The target was the NmrA-like domain-containing protein from Chamaesiphon polymorphus.

Target sequence: MPHAAAKFAAERMIETMDLPATILRPNYFFQNDAATKDALLQGIYAIPIGSVGAAMVDIRDIAEVAAIELLKRERASERLPRDLIDISGPEILTADAIAAIWTDVLGKPIAYVGDDLDAYAKQLGVYLSAEMAYDLKLMLEAWQKIGVLPMPGAVDRLVAMLDRPLRTYRAFAEETAAQWQRD

Starting minibinder: MDKEMKELIEEFEKELLKSVGSQGPVIVIPKKKKSKDKKKKDYLFLPPSLAGSKDPKDIEKARKRLEEVKNS

Structure prediction before any mutation:
């Protein structure tokens, strides 16, 4: 469940409706971390995600799974049953693990900002409505407490579907850092 | 990889990139394409504003979109 704090209503409706469809639930995107380039270049992993971890995933793997499922359903001669797919990456990534990866990749110390959600929400309140900042704080609180973990077997299933290993955070970080040097 | 697959992957990547910086969507892919029109999408993105909102208006919008998938 990629966003445990906020998504129950729609997901419960999907569960109860028995839709004749493939339902894809992506985990947190690697690409979201690249959007924090300025903080990373200043030596900070600035998202207070905690120490439980998330099975973060590359958008490119999400896109390929989606394309596979769309073509499968387009080409099927018969109606396919409902299917639910958690789309995750190959690793459960904590804030400390991510900071360590960026330290190696950028060649300088990258420190985790820490778990202080009140401080984070206060900073966001400069840019977001109080309601939005509060909702984001709740999401991150759930992330810190229980993580964003896929259903058991999700990685093995995705590897079988893609017929290759899943893209890793380190490979993504290396590609991203190289791109930043060329910019 | 065939041409149709490559084009779909590129389309999905573009749509997913729109979600960077926010919570990602739930993606619903229905049983079968009903139209020959390539511009009509055979899938539904439920963005965070609809997929996880506690606002009754957003919940009702998500319900209606999902009912359309169920009844197709």

All structures and binding effects described here were predicted by computation, not measured.

## Mutant 1

Met5Gln + Gln23Phe ranked level with the starting design, which remained the template. In the binder's first helix, Met5 had covered target Ala67, Ile68 and Leu71; the polar glutamine kept only Leu71. At loop position 23, phenylalanine gave up target His3 and a hydrogen bond to Lys7, but kept Met139 and added Leu136. The hydrophobic gain may have offset the losses.

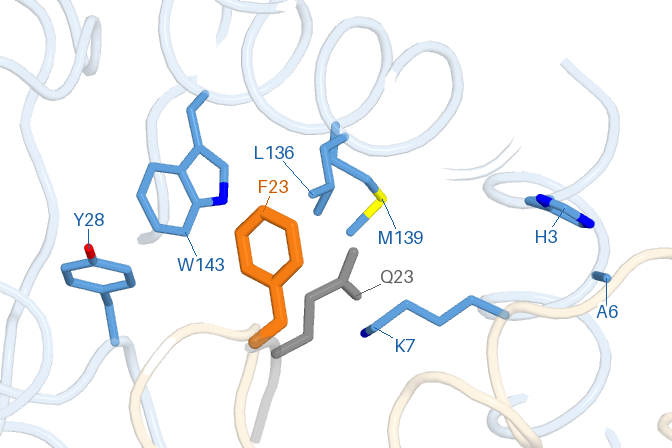
Gln23Phe, with the old side chain in gray, the new one in orange, and target residues including His3, Lys7, Leu136 and Met139 in blue. Throughout, dashed lines are the polar contacts of just the one model drawn; the text follows the consensus of the predictions, so the two can differ.

## Mutant 2

Gln23Ser + Arg63Lys left the ranking essentially unchanged and was not kept. The short serine lost the hydrogen bond to target Lys7 and only grazed Met139, suggesting that the bond mattered little. In the binder's third helix, lysine lay against target Met13 as arginine had.

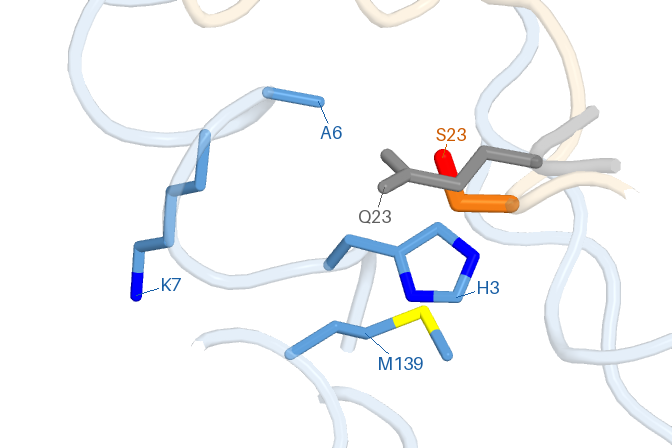
Gln23Ser near target His3, Lys7 and Met139.

## Mutant 3

Gln23Ser + Gly52Ser also ranked alongside the template. Ser23 made only glancing contact with target His3 and Met139. In the binder's second helix, Gly52 had brushed target Ala6 and Lys7, and serine brushed Ala6 alone, so its hydroxyl seemed to offer little. Neither mutation was retained.

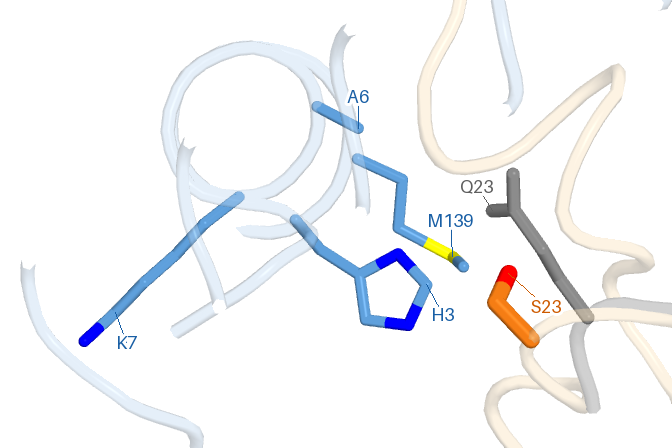
Gln23Ser with target His3, Ala6, Lys7 and Met139.

## Mutant 4

With Gln23Ile + Gly52Ser, the rank again held steady and the template stayed. Ile23 rested on target Met139 without the Lys7 hydrogen bond, and Ser52 sat more firmly against target Ala6. Position 23 had now accepted aromatic, small polar and branched side chains, so it appeared permissive.

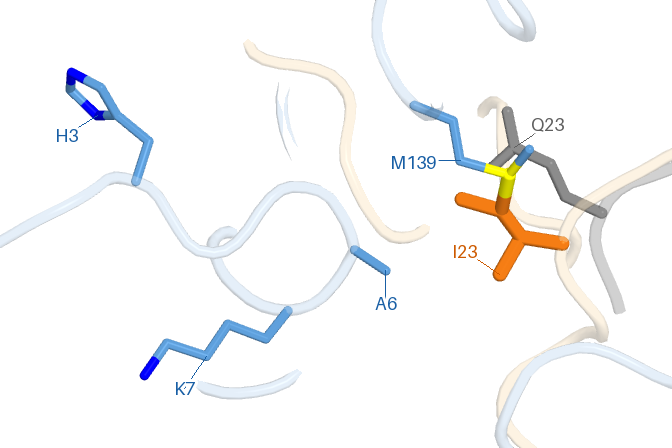
Gln23Ile beside target Met139, with His3, Ala6 and Lys7 also drawn.

## Mutant 5

Leu17Ile + Glu67Val ranked about the same as the template and was set aside. Branching nearer the backbone at binder position 17 went with a looser contact to target Ile59. In the third helix, valine met target Met17 just as glutamate had, suggesting that this contact needed only side-chain carbons.

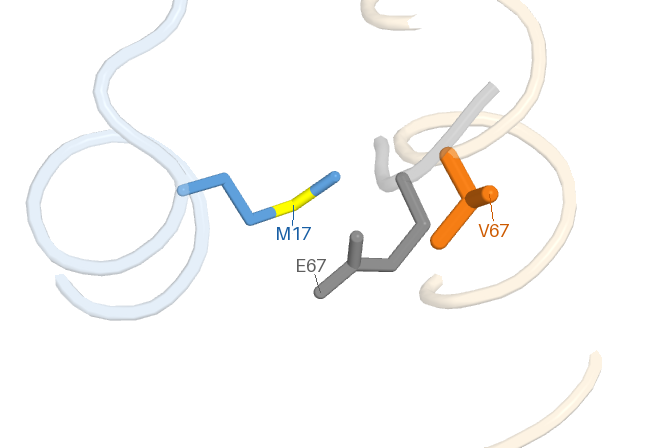
Glu67Val against target Met17.

## Mutant 6

Asp42Asn + Lys61Ile ranked higher and became the template. Binder loop residue Asp42 had made no lasting contact, whereas asparagine lightly touched target Leu70 and Glu74. Removing a negative charge near that glutamate may have eased repulsion. Position 61, in the third helix, stayed clear of the target before and after. These sparse contacts did not explain the gain well, and neither mutation was tested alone.

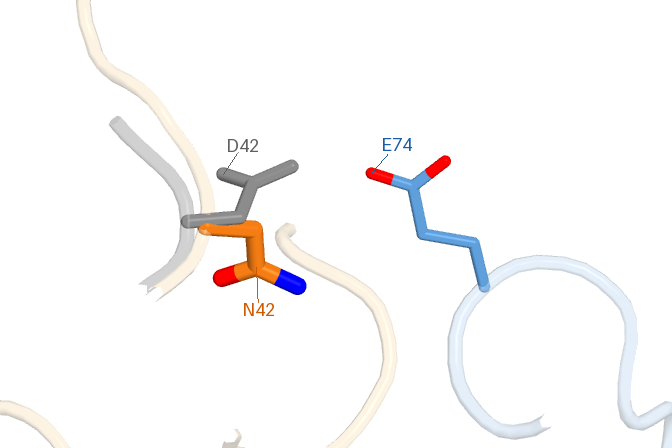
Asp42Asn near target Glu74.

## Mutant 7

Ser22Arg + Ile27Lys ranked far lower and was discarded. Ile27, in the binder's first strand, had hydrogen-bonded backbone to backbone with target Leu24 and leaned against that residue. Lysine did neither, loop residue Arg22 lost serine's faint contact with target Asn32, and the binder adopted a different pose. A charge at a hydrophobic strand pairing was a plausible cause, though Arg22 could have contributed.

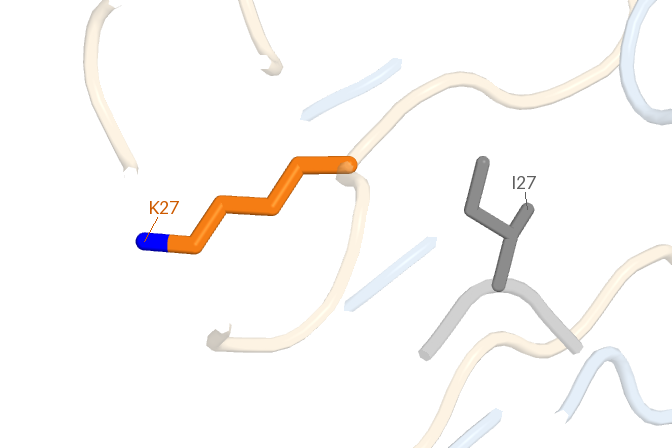
Ile27Lys, with the old binder overlaid on the new pose and no target residue near enough to draw.

## Mutant 8

Ile27Phe + Val28Gly fell far below the template and was dropped. Phe27 lost both the backbone bond and the packing with target Leu24, while Gly28 lost valine's light contacts with target Leu19, Ala21 and Thr22. The pose shifted, and binder Ile29 lost its backbone bond to target Thr22. Isoleucine and valine favor strands, whereas glycine is flexible, so the strand pairing probably suffered from losing this branched pair.

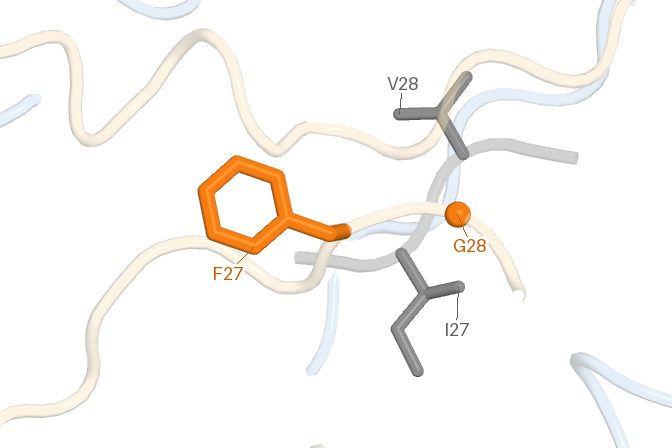
Ile27Phe + Val28Gly, with the old binder superimposed on the new pose and no target residue within drawing range.

## Mutant 9

Asp2Glu + Lys32Tyr made no real difference to the rank and was not adopted. Near the binder's N-terminus, glutamate preserved the salt bridge to target Arg75. Loop residue Lys32 had lain against target Glu74, while tyrosine only skimmed Arg73 and Glu74. Binder Lys34 and Asn42 made new contacts with Glu74, perhaps compensating.

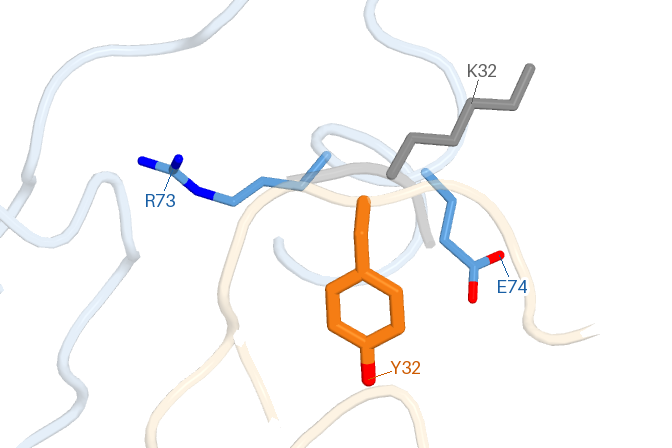
Lys32Tyr beside target Arg73 and Glu74.

## Mutant 10

Leu46Phe + Leu66Met ranked lower, so the template stood. In the binder's second strand, phenylalanine lost leucine's slight contact with target Ala10. In the third helix, Met66 reached the same target residues as leucine: Met13, Ile14 and Met17. Binder Ile29 also came away from target Leu24. These modest changes did not reveal which mutation was responsible.

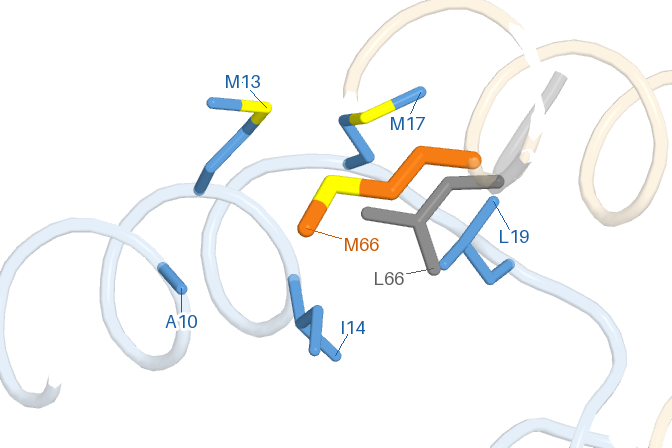
Leu66Met among target Met13, Ile14, Met17 and Leu19.

## Mutant 11

Phe12Ile + Val26Ile came out lower in the ranking and was rejected. From the binder's first helix, Phe12 had spanned target Ala63, Ala66, Ala67 and Leu70; isoleucine kept the alanines but missed Leu70. In the first strand, position 26 exchanged light contacts with target Ile23 and Leu24 for contact with Glu11. A large ring probably suited the shallow alanine surface better, although placing a hydrophobic group by a glutamate may also have cost something.

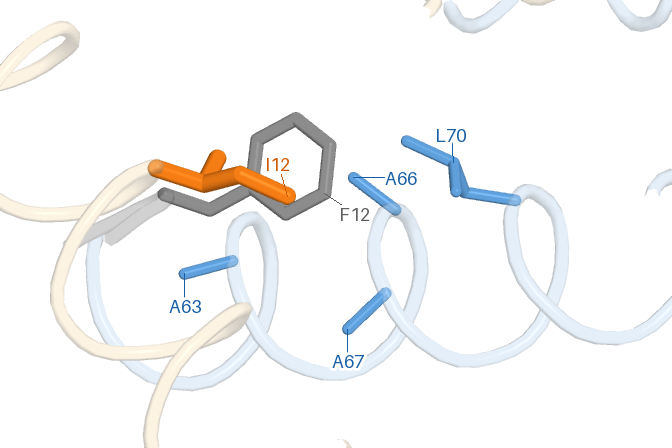
Phe12Ile facing target Ala63, Ala66, Ala67 and Leu70.

## Mutant 12

Met5Val + Arg63Ala ranked lower and was not carried forward. Val5 kept target Leu71 but lost Ala67 and Ile68. Glutamine had lost the same contacts without a drop, so that alone was an insufficient explanation. Ala63 sat against target Met13, where arginine had only grazed Met13 and Met17 in this template. Valine's weak helix preference or the loss of arginine's charge might have mattered.

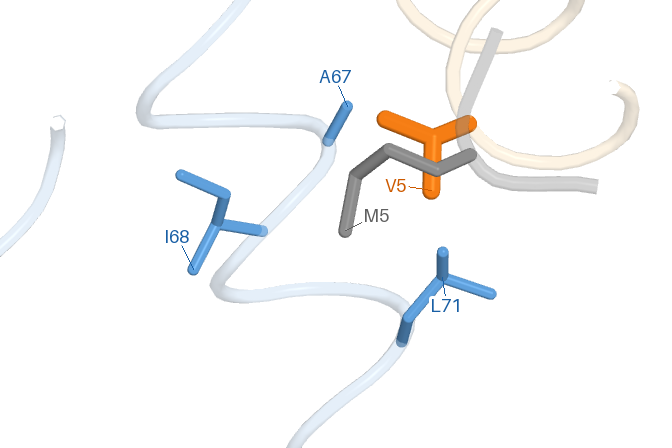
Met5Val opposite target Ala67, Ile68 and Leu71.

## Mutant 13

Met5Gln + Gln23Phe, repeated on the current template, ranked roughly equal to it and was left behind. Gln5 again held only target Leu71. Where Gln23 had touched target His3 and Met139, phenylalanine also reached Tyr28, Leu136 and Trp143. Even this richer aromatic setting brought no net benefit alongside Gln5.

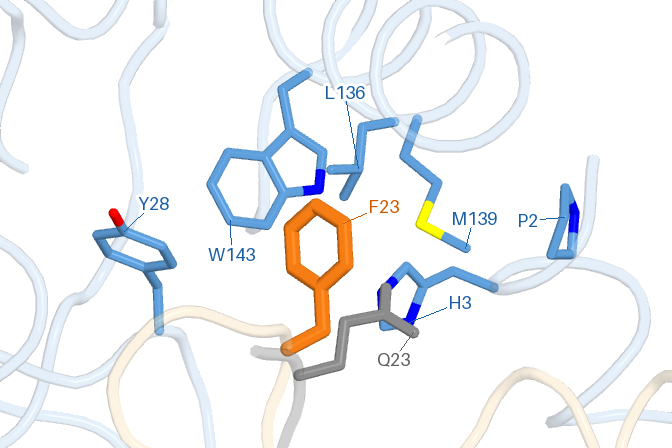
Gln23Phe surrounded by target His3, Tyr28, Leu136, Met139 and Trp143.

## Mutant 14

Asp2Glu + Ala51Tyr ranked on a par with the template, which was retained. Glu2 again bridged to target Arg75. In the binder's second helix, Ala51 had brushed target Ala6, Ala9 and Ala10; tyrosine lay against Ala10 and Glu11 and hydrogen-bonded to the latter. Binder Ile29 and Ala62 lost contact with target Leu24 and Met13, respectively, possibly canceling any gain.

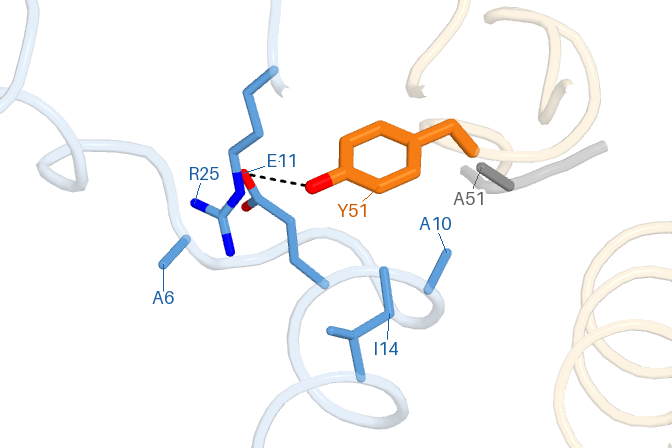
Ala51Tyr next to target Ala10 and Glu11.

## Mutant 15

The ranking was lower for Ser19Val + Leu66Met, and the template was unchanged. At the end of the binder's first helix, Ser19 had rested on target Phe29, whereas valine merely approached Asn32. Met66 kept target Met13, Ile14 and Met17 and added Leu19, while binder Tyr43 lost target Leu70. Both mutants containing Met66 had now ranked lower, hinting that the less flexible leucine fitted better, though each carried another mutation.

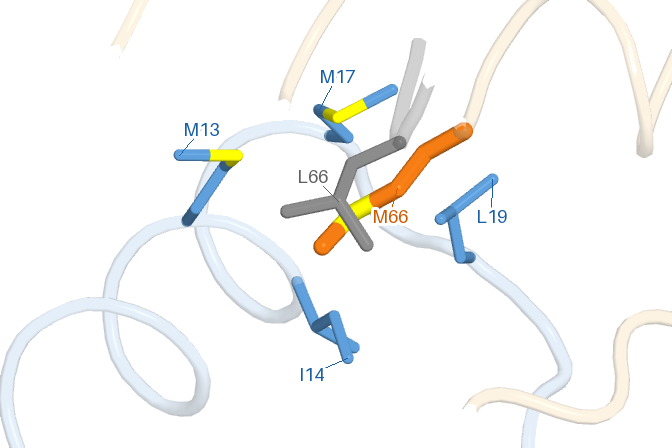
Leu66Met with target Met13, Ile14, Met17 and Leu19.

## Mutant 16

Glu13Lys + Pro48Arg ranked higher and replaced the template. In the binder's first helix, Lys13 touched target Arg60 and Ala63 as glutamate had, so its contacts showed no obvious advantage. In the second helix, Pro48 had only grazed target Ala6, whereas arginine donated a hydrogen bond to the backbone of target Pro26. Binder Ala51 gained a backbone bond to target Ala9, and binder Val26 met target Phe8. These contacts could explain the gain, but the mutations were not separated.

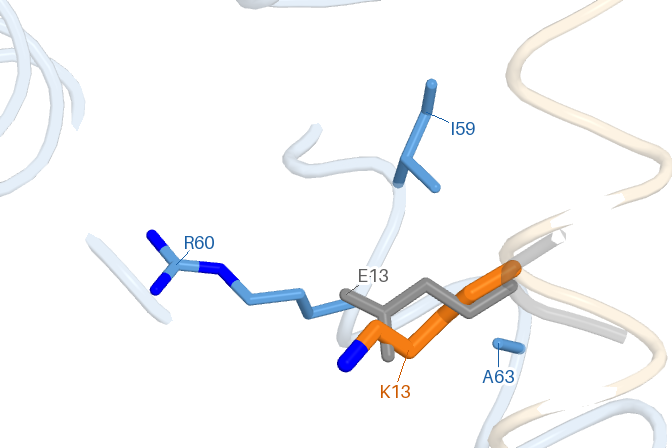
Glu13Lys near target Ile59, Arg60 and Ala63.

## What the target wants

Mutant 16, carrying Glu13Lys + Asp42Asn + Pro48Arg + Lys61Ile, was the best design. It ranked far higher than the start and had a confidently predicted interface.

Final sequence: MDKEMKELIEEFKKELLKSVGSQGPVIVIPKKKKSKDKKKKNYLFLPRSLAGSKDPKDIEIARKRLEEVKNS

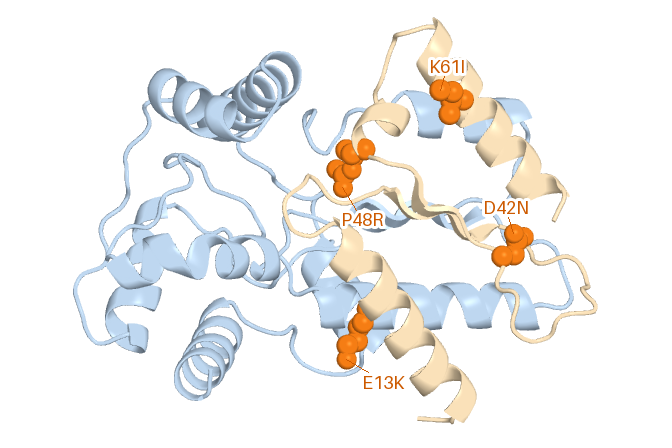
The final complex, with the target in pale blue, the binder in pale orange and side chains differing from the start as orange spheres.

The predictions favored hydrophobic helix faces on either side of a paired strand. Binder Met5, Leu8, Phe12 and Leu16 covered the target helix running from Ile59 to Leu71, with a large aromatic apparently preferred at 12. Binder Ile27 and Ile29 made backbone bonds to target Leu24 and Thr22, and the branched Ile27–Val28 pair appeared most worth preserving. Binder Leu66 fitted against target Met13, Ile14 and Met17.

Around this core, the models favored an acidic residue at binder position 2 for target Arg75, neutral Asn42 near target Glu74 together with Ile61, and Arg48 bonding to the target backbone together with Lys13. Binder position 23 tolerated varied chemistry, and extra contacts there or at 51 brought no predicted net gain.

Above all, the predictions argued against putting lysine, phenylalanine or glycine into the paired strand as tried here. Smaller penalties accompanied isoleucine at 12, methionine at 66, and Val5 with Ala63, although each was seen only in a double mutant.